Q: What is the target, and where does the binder sit on it?

The target sequence is MFKKVIFPIDLEDLGSIEPHLKEIEKIIRYTQAELRVVTVLPGYTMPIISSYLSADIVSKAKQNAAQELKNFMDQQLASDIKLSSHIREGRPHEQILAEAKEWQADLIVMPSHIKSKFSTHIGSVAQRVSERAKCSVLILRA

The starting minibinder, 64 residues long, is MKPIVYRANPDNFDVLTPVPDVTPEDLGIDPDDPGPPRLFVPADGRRFAARITDDGELLAVPLN

In silico complex, binder last:
């Protein structure tokens, strides 16, 4: 039975995760896991935002983000890793936890900061996820 | 007493087994350093400083 590992990332900070990708690959191979990379976008379905954007524009933006993420990971990870990507909308910690619950993830591996101004410490997203997750959490530091 | 190093089970990351022949120093983890390289939090909420070996094992040292 394959394990399920979630890796949330910020598309605006792909450079910060490159040093960690080899470690993630090692974990995935050791556990024979399926890796799902998750990005949380602003909540386009919020009433104020949705009144200014068409559903088609929002859908294309999500598709572009998912494709950009998958292309990046495919370039950085071995082709034999079972990889998927998933785009969510809303508050990062809430959506990461929801993804883990819905997909029944066994491990969340995440950077120490996602959309955070903290540069050297665990950011509020990672701290909230580690405190509330029903599965194991591994937090990577820069 | 030196902290015990644990190995996370690849089939269930919440199961940790002691590895008595490995020390925190072997992992480059200084118990007195306030900034551990990785933070591992199993579902029960315990906190560990962790390293990932060349073979992909998760080895962890308890943080209080």
């Amino acid at each position: 039975m394959f394990k399920k590992v979630i890796f949330p990332i910020d598309l605006e900070d792909l450079g910060s995760i490159e040093p960690h990708l080899k470690e993630i690959e090692k974990i995935i191979r050791y556990t024979q896991a399926e890796l799902r990379v998750v990005t949380v976008l602003p909540g386009y379905t919020m009433p104020i935002i949705s009144s200014y954007l068409s559903a088609d524009i929002v859908s294309k933006a999500k598709q572009n983000a998912a494709q950009e993420l998958k292309n990046f990971m495919d370039q950085q990870l071995a082709s034999d890793i079972k990889l998927s990507s998933h785009i969510r909308e809303g508050r990062p910690h809430e959506q990461i936890l929801a993804e883990a619950k819905e997909w029944q993830a066994d491990l969340i591996v995440m950077p120490s900061h996602i959309k955070s101004k903290f540069s050297t410490h665990i950011g509020s997203v990672a701290q909230r996820v580690s405190e509330r997750a029903k599965c194991s959490v591994l937090i990577l530091r820069a | 007493m030196k902290p015990i190093v644990y190995r996370a089970n690849p089939d269930n990351f919440d199961v940790l087994t002691p590895v008595p022949d490995v020390t925190p120093e072997d992992l480059g983890i200084d118990p007195d350093d306030p900034g551990p390289p990785r933070l591992f939090v199993p579902a029960d909420g315990r906190r560990f400083a962790a390293r990932i070996t060349d073979d992909g094992e998760l080895l962890a040292v308890p943080l209080n």

A: The target is a UspA domain-containing protein from Pseudomonadota. Its site includes a helical face bearing E23, K26, I27, Y30 and T31, and a strand from S136 to L140, followed by R141. Every structure and outcome discussed here is computed, and none rests on a binding measurement.

Q: How does the starting design engage that site?

A: The binder's third strand pairs with the target strand, its L39 and V41 making backbone hydrogen bonds to target I139 and V137. Binder P10, F13, I52 and E57 rest against the helix. Each trial is compared with the incumbent, the best design so far.

Q: What does the first replacement, I52K in the binder's fourth strand, do?

A: Predicted affinity falls sharply. I52 lies against target E23 and I27, and the variant cannot be placed reliably. Although lysine might pair with the glutamate, this spot seems to need isoleucine's nonpolar bulk.

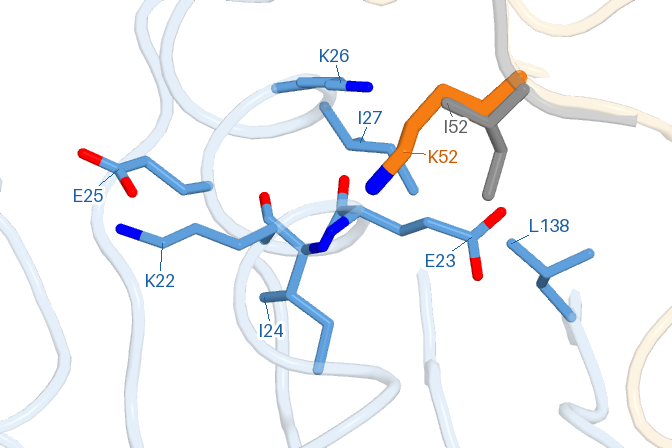
I52K, overlaid on the earlier pose, with the old side chain gray, the new one orange and target residues, including E23, K26 and I27, blue. Only one of the repeated predictions is pictured each time, with dashes for its possible hydrogen bonds; a bond that most other predictions lack is treated as absent in the text.

Q: What about two loop replacements, F13L and D55E?

A: Predicted affinity holds about level, so the incumbent stays. Leucine keeps the ring's contact with target L107 but misses I27 and T31, while either acid at binder position 55 only grazes target K26 and Y30. Binder V41 and L58 also lose packing, and the contacts do not explain why this costs so little.

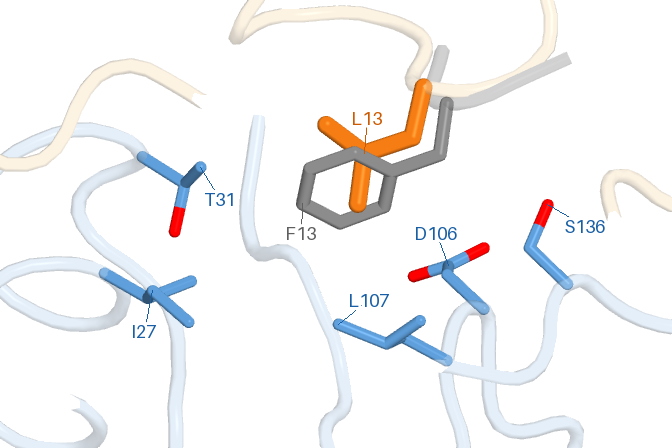
F13L beside target I27, T31 and L107.

Q: And P10D in a loop, with L58Y in the fifth strand?

A: There is a large fall in predicted affinity. Binder P10 normally meets target Y30 and T31, and binder L58 meets target L138, but no dependable pose emerges for the variant. Either the new charge or the larger ring could disrupt that packing.

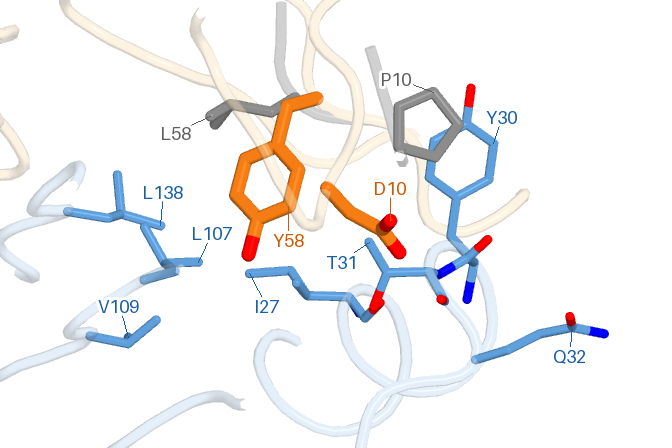
P10D and L58Y, overlaid on the earlier pose, near target Y30, T31 and L138.

Q: How do P36K and E57D fare together?

A: Predicted affinity falls. Binder loop position 36 moves its contact from target R141 to A142, while the shorter acid at 57 stays against target Y30 and adds a hydrogen bond to it. Losing proline's rigidity may outweigh that bond, though the replacements are not separated.

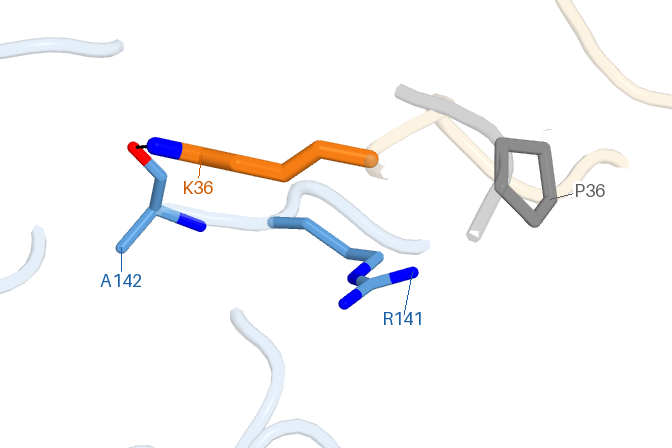
P36K near target R141 and A142, with the old binder overlaid on the new pose.

Q: What happens with L39F, on the pairing strand?

A: Predicted affinity rises greatly, and this becomes the incumbent. Phenylalanine retains leucine's packing with target I122 and I139 and the backbone bond to I139, and also reaches target R141. Binder G35 and P37 gain hydrogen bonds to that arginine through their backbones, while P36 loses its packing there. The broad ring probably supports the arginine and helps the neighboring loop settle.

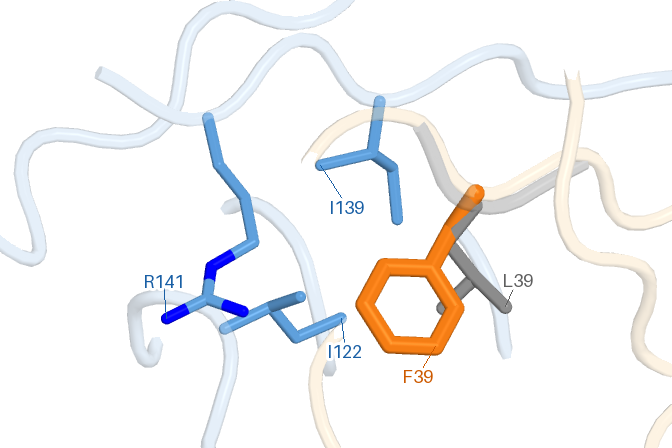
L39F among target I122, I139 and R141.

Q: With F39 in place, what does F13L do alone?

A: It makes predicted affinity fall. Again leucine touches target L107 but loses I27 and T31, suggesting that the ring usefully spans strand and helix. The earlier neutral result could reflect D55E or the different background.

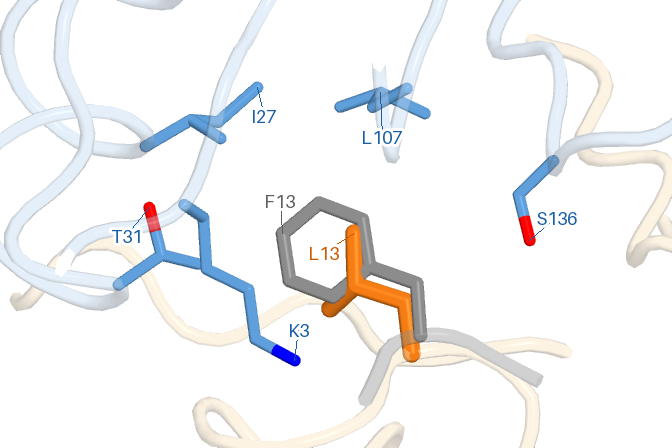
F13L with target I27, T31 and L107 around it.

Q: What about R38L with the reversion F39L?

A: Predicted affinity falls here too. Binder R38 has a salt bridge to target E23 and hydrogen bonds to H20 and the R141 backbone, whereas leucine offers only packing with target L138 and L140. The reversion also gives up the ring's contact with R141 and could itself account for the fall.

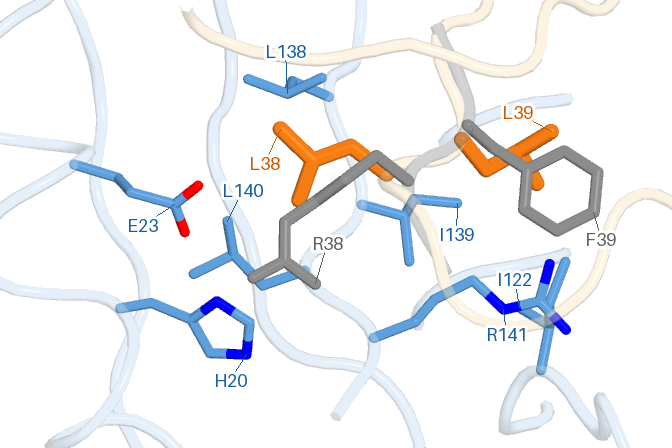
R38L and F39L near target H20, E23, I139, L140 and R141.

Q: And the loop replacements D11M and P36W?

A: The result is a fall in predicted affinity. Methionine preserves the backbone bond to target K3 but removes a negative charge near that lysine. Tryptophan hardly reaches target R141, and binder positions 35 and 36 lose their hydrogen bonds to it. Either change may be responsible.

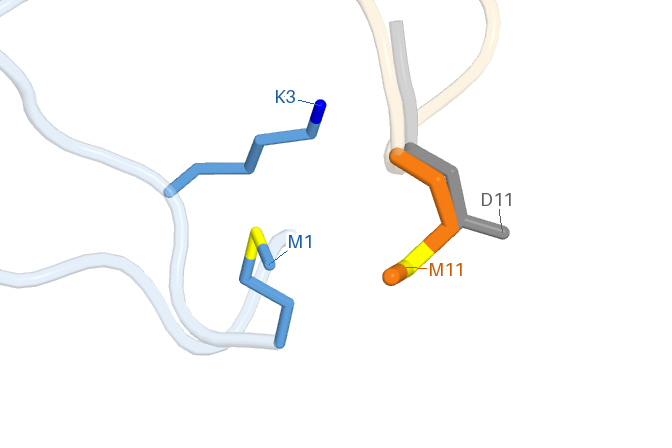
D11M beside target M1 and K3.

Q: What does N12R do, one position further along?

A: Predicted affinity falls steeply. Both side chains only brush target K3, but binder D14 loses its hydrogen bond to target S136. A positive charge near the lysine may unsettle this loop.

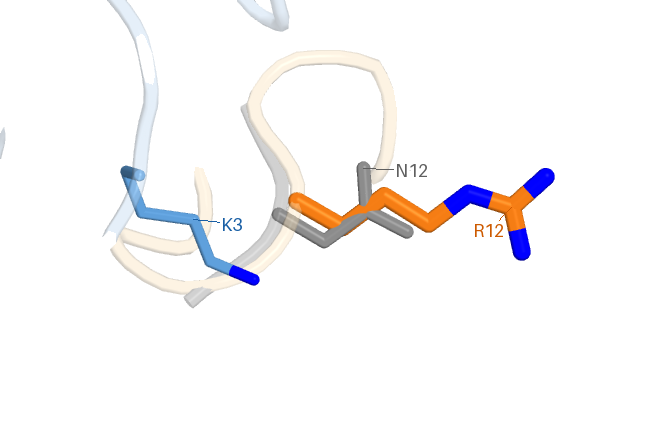
N12R near target K3.

Q: How about D14A together with V41L, on the pairing strand?

A: Predicted affinity falls. Alanine cannot make aspartate's side-chain bond to target S136, and binder position 41 loses its backbone pairing with target V137. The pose shifts, forming some new bonds but breaking the bridge from binder R38 to target E23. Valine's preference for strands may matter, though neither replacement is isolated.

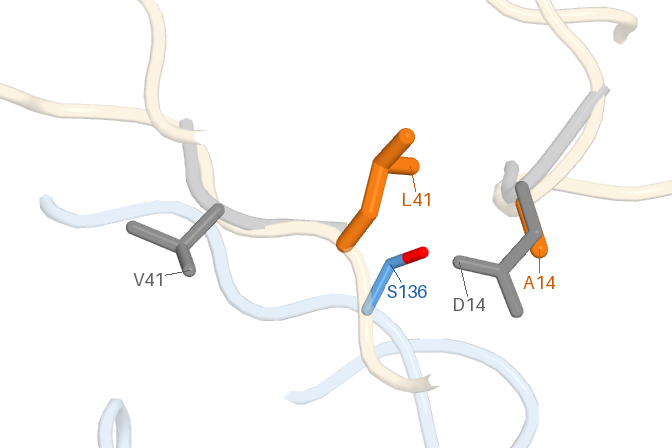
V41L and D14A around target S136, with the old binder overlaid on the new pose.

Q: What if two acids, G35D and P37E, enter the loop before that strand?

A: Predicted affinity is essentially unchanged, and neither is kept. Aspartate trades glycine's backbone bond to target R141 for packing and a salt bridge, while glutamate preserves proline's backbone bond to the same residue. The cost of pulling charges away from water may cancel the bridge's benefit.

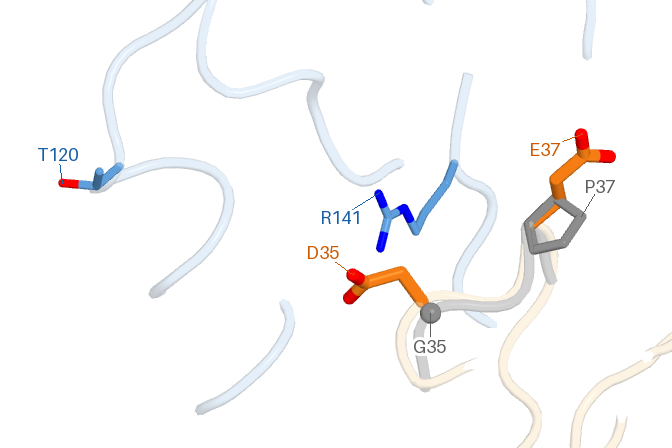
P37E and G35D near target T120 and R141.

Q: And P37W with F40Y?

A: Predicted affinity falls a long way. In the incumbent, binder P37 bonds to the target R141 backbone and binder F40 rests on target S136 and L138; the variant's placement is uncertain. Tryptophan's bulk or tyrosine's added hydroxyl could be hard to accommodate.

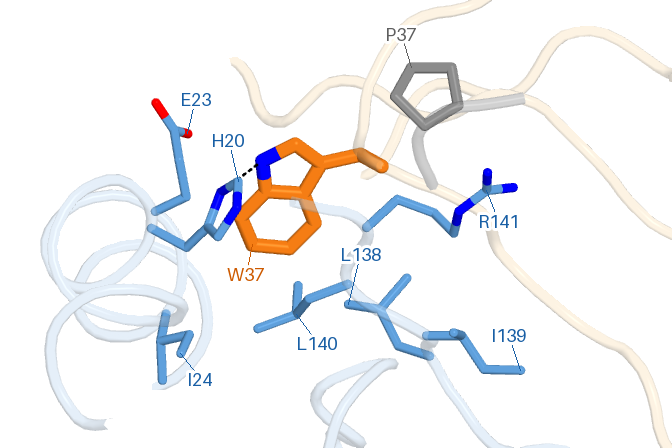
P37W near target H20, E23, L140 and R141.

Q: What comes of I4K and G35R, both in loops?

A: Predicted affinity rises, and both join F39 in the incumbent. Binder position 4 has no consistent target contact before or after. Binder R35 replaces glycine's backbone bond with packing against target R141, despite their like charges. Arginines can stack, which might help, but neither replacement can take sole credit.

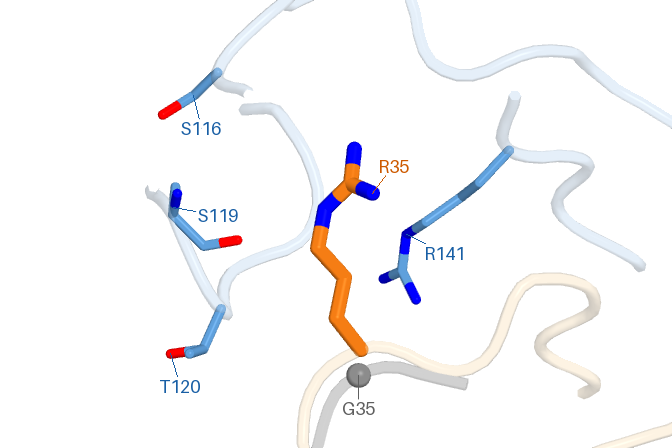
G35R beside target S116, S119, T120 and R141.

Q: What does A43Y do, just past the pairing strand?

A: It brings a large fall in predicted affinity. The alanine sits against target C135, and with tyrosine there is no trustworthy pose. There is probably too little room for a ring.

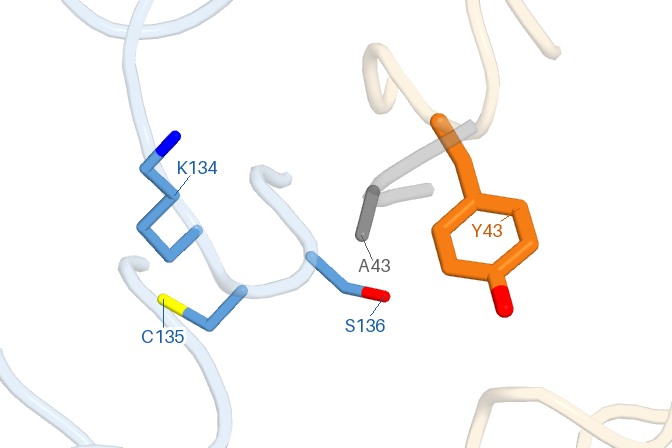
A43Y, overlaid on the earlier pose, near target K134, C135 and S136.

Q: How do D14S and R38E fare?

A: Predicted affinity falls heavily. Serine keeps the hydrogen bond to target S136, but glutamate loses arginine's contacts with target H20, E23, L140 and R141. The backbone bond to target I139 also slips from binder position 39 to 38. Repulsion from E23 is a plausible cause, although D14S may contribute.

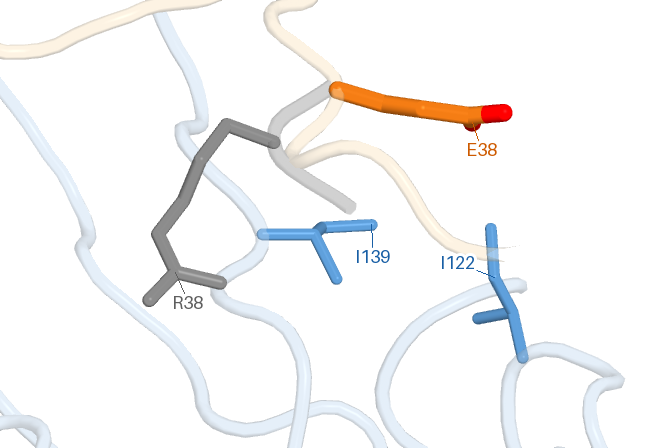
R38E near target I122 and I139, with the old binder overlaid on the new pose.

Q: And R38H on its own?

A: Predicted affinity falls. Histidine still touches target L140 and bonds to the R141 backbone, but it loses target H20 and offers E23 a hydrogen bond in place of a salt bridge. Arginine's reach and charge appear to suit this spot better.

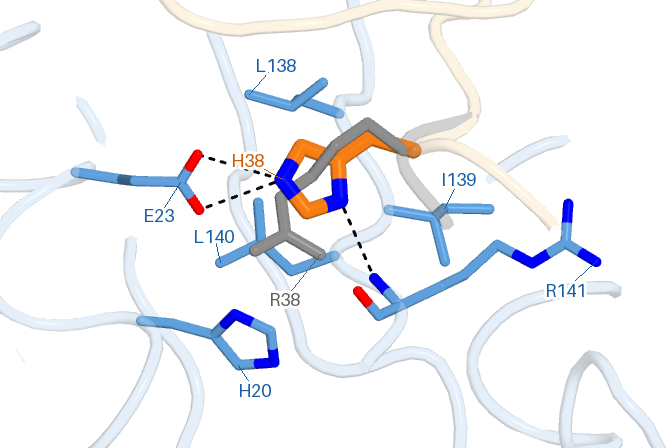
R38H among target H20, E23, L140 and R141.

Q: Which design comes out best overall?

A: The one carrying I4K, G35R and L39F. Its predicted affinity is far above the starting design's, and its interface is modelled with confidence.

Its sequence is MKPKVYRANPDNFDVLTPVPDVTPEDLGIDPDDPRPPRFFVPADGRRFAARITDDGELLAVPLN

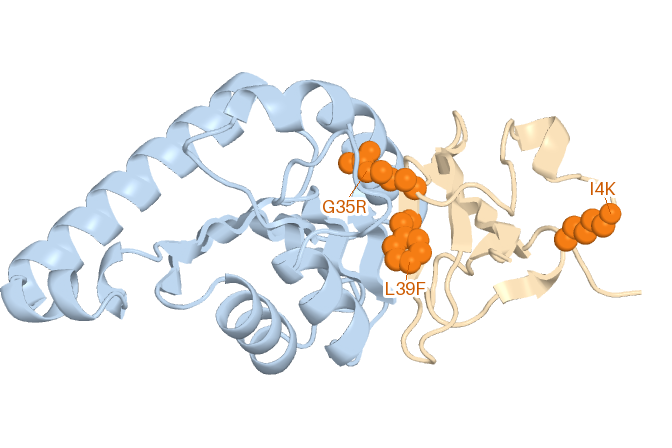
The final complex, with the target pale blue, the binder pale orange and the side chains from I4K, G35R and L39F as orange spheres.

Q: So what does this target want from a binder?

A: The predictions favor a strand paired with target V137 and I139, carrying phenylalanine at binder position 39 to reach target R141 and arginine at 38 to meet target E23 and H20. Around it, they favor an aromatic ring at binder position 13, a nonpolar side chain at 52 and a small one at 43. Binder K4 and R35 are supported only as a pair. Binder P10, D14, P36, F40, V41 and L58 look worth keeping, though each changes only alongside another replacement. In the binder, the predictions argue against lysine at 52, arginine at 12, a bulky ring at 43, probably an acid at 38, and changes that disturb the strand pairing.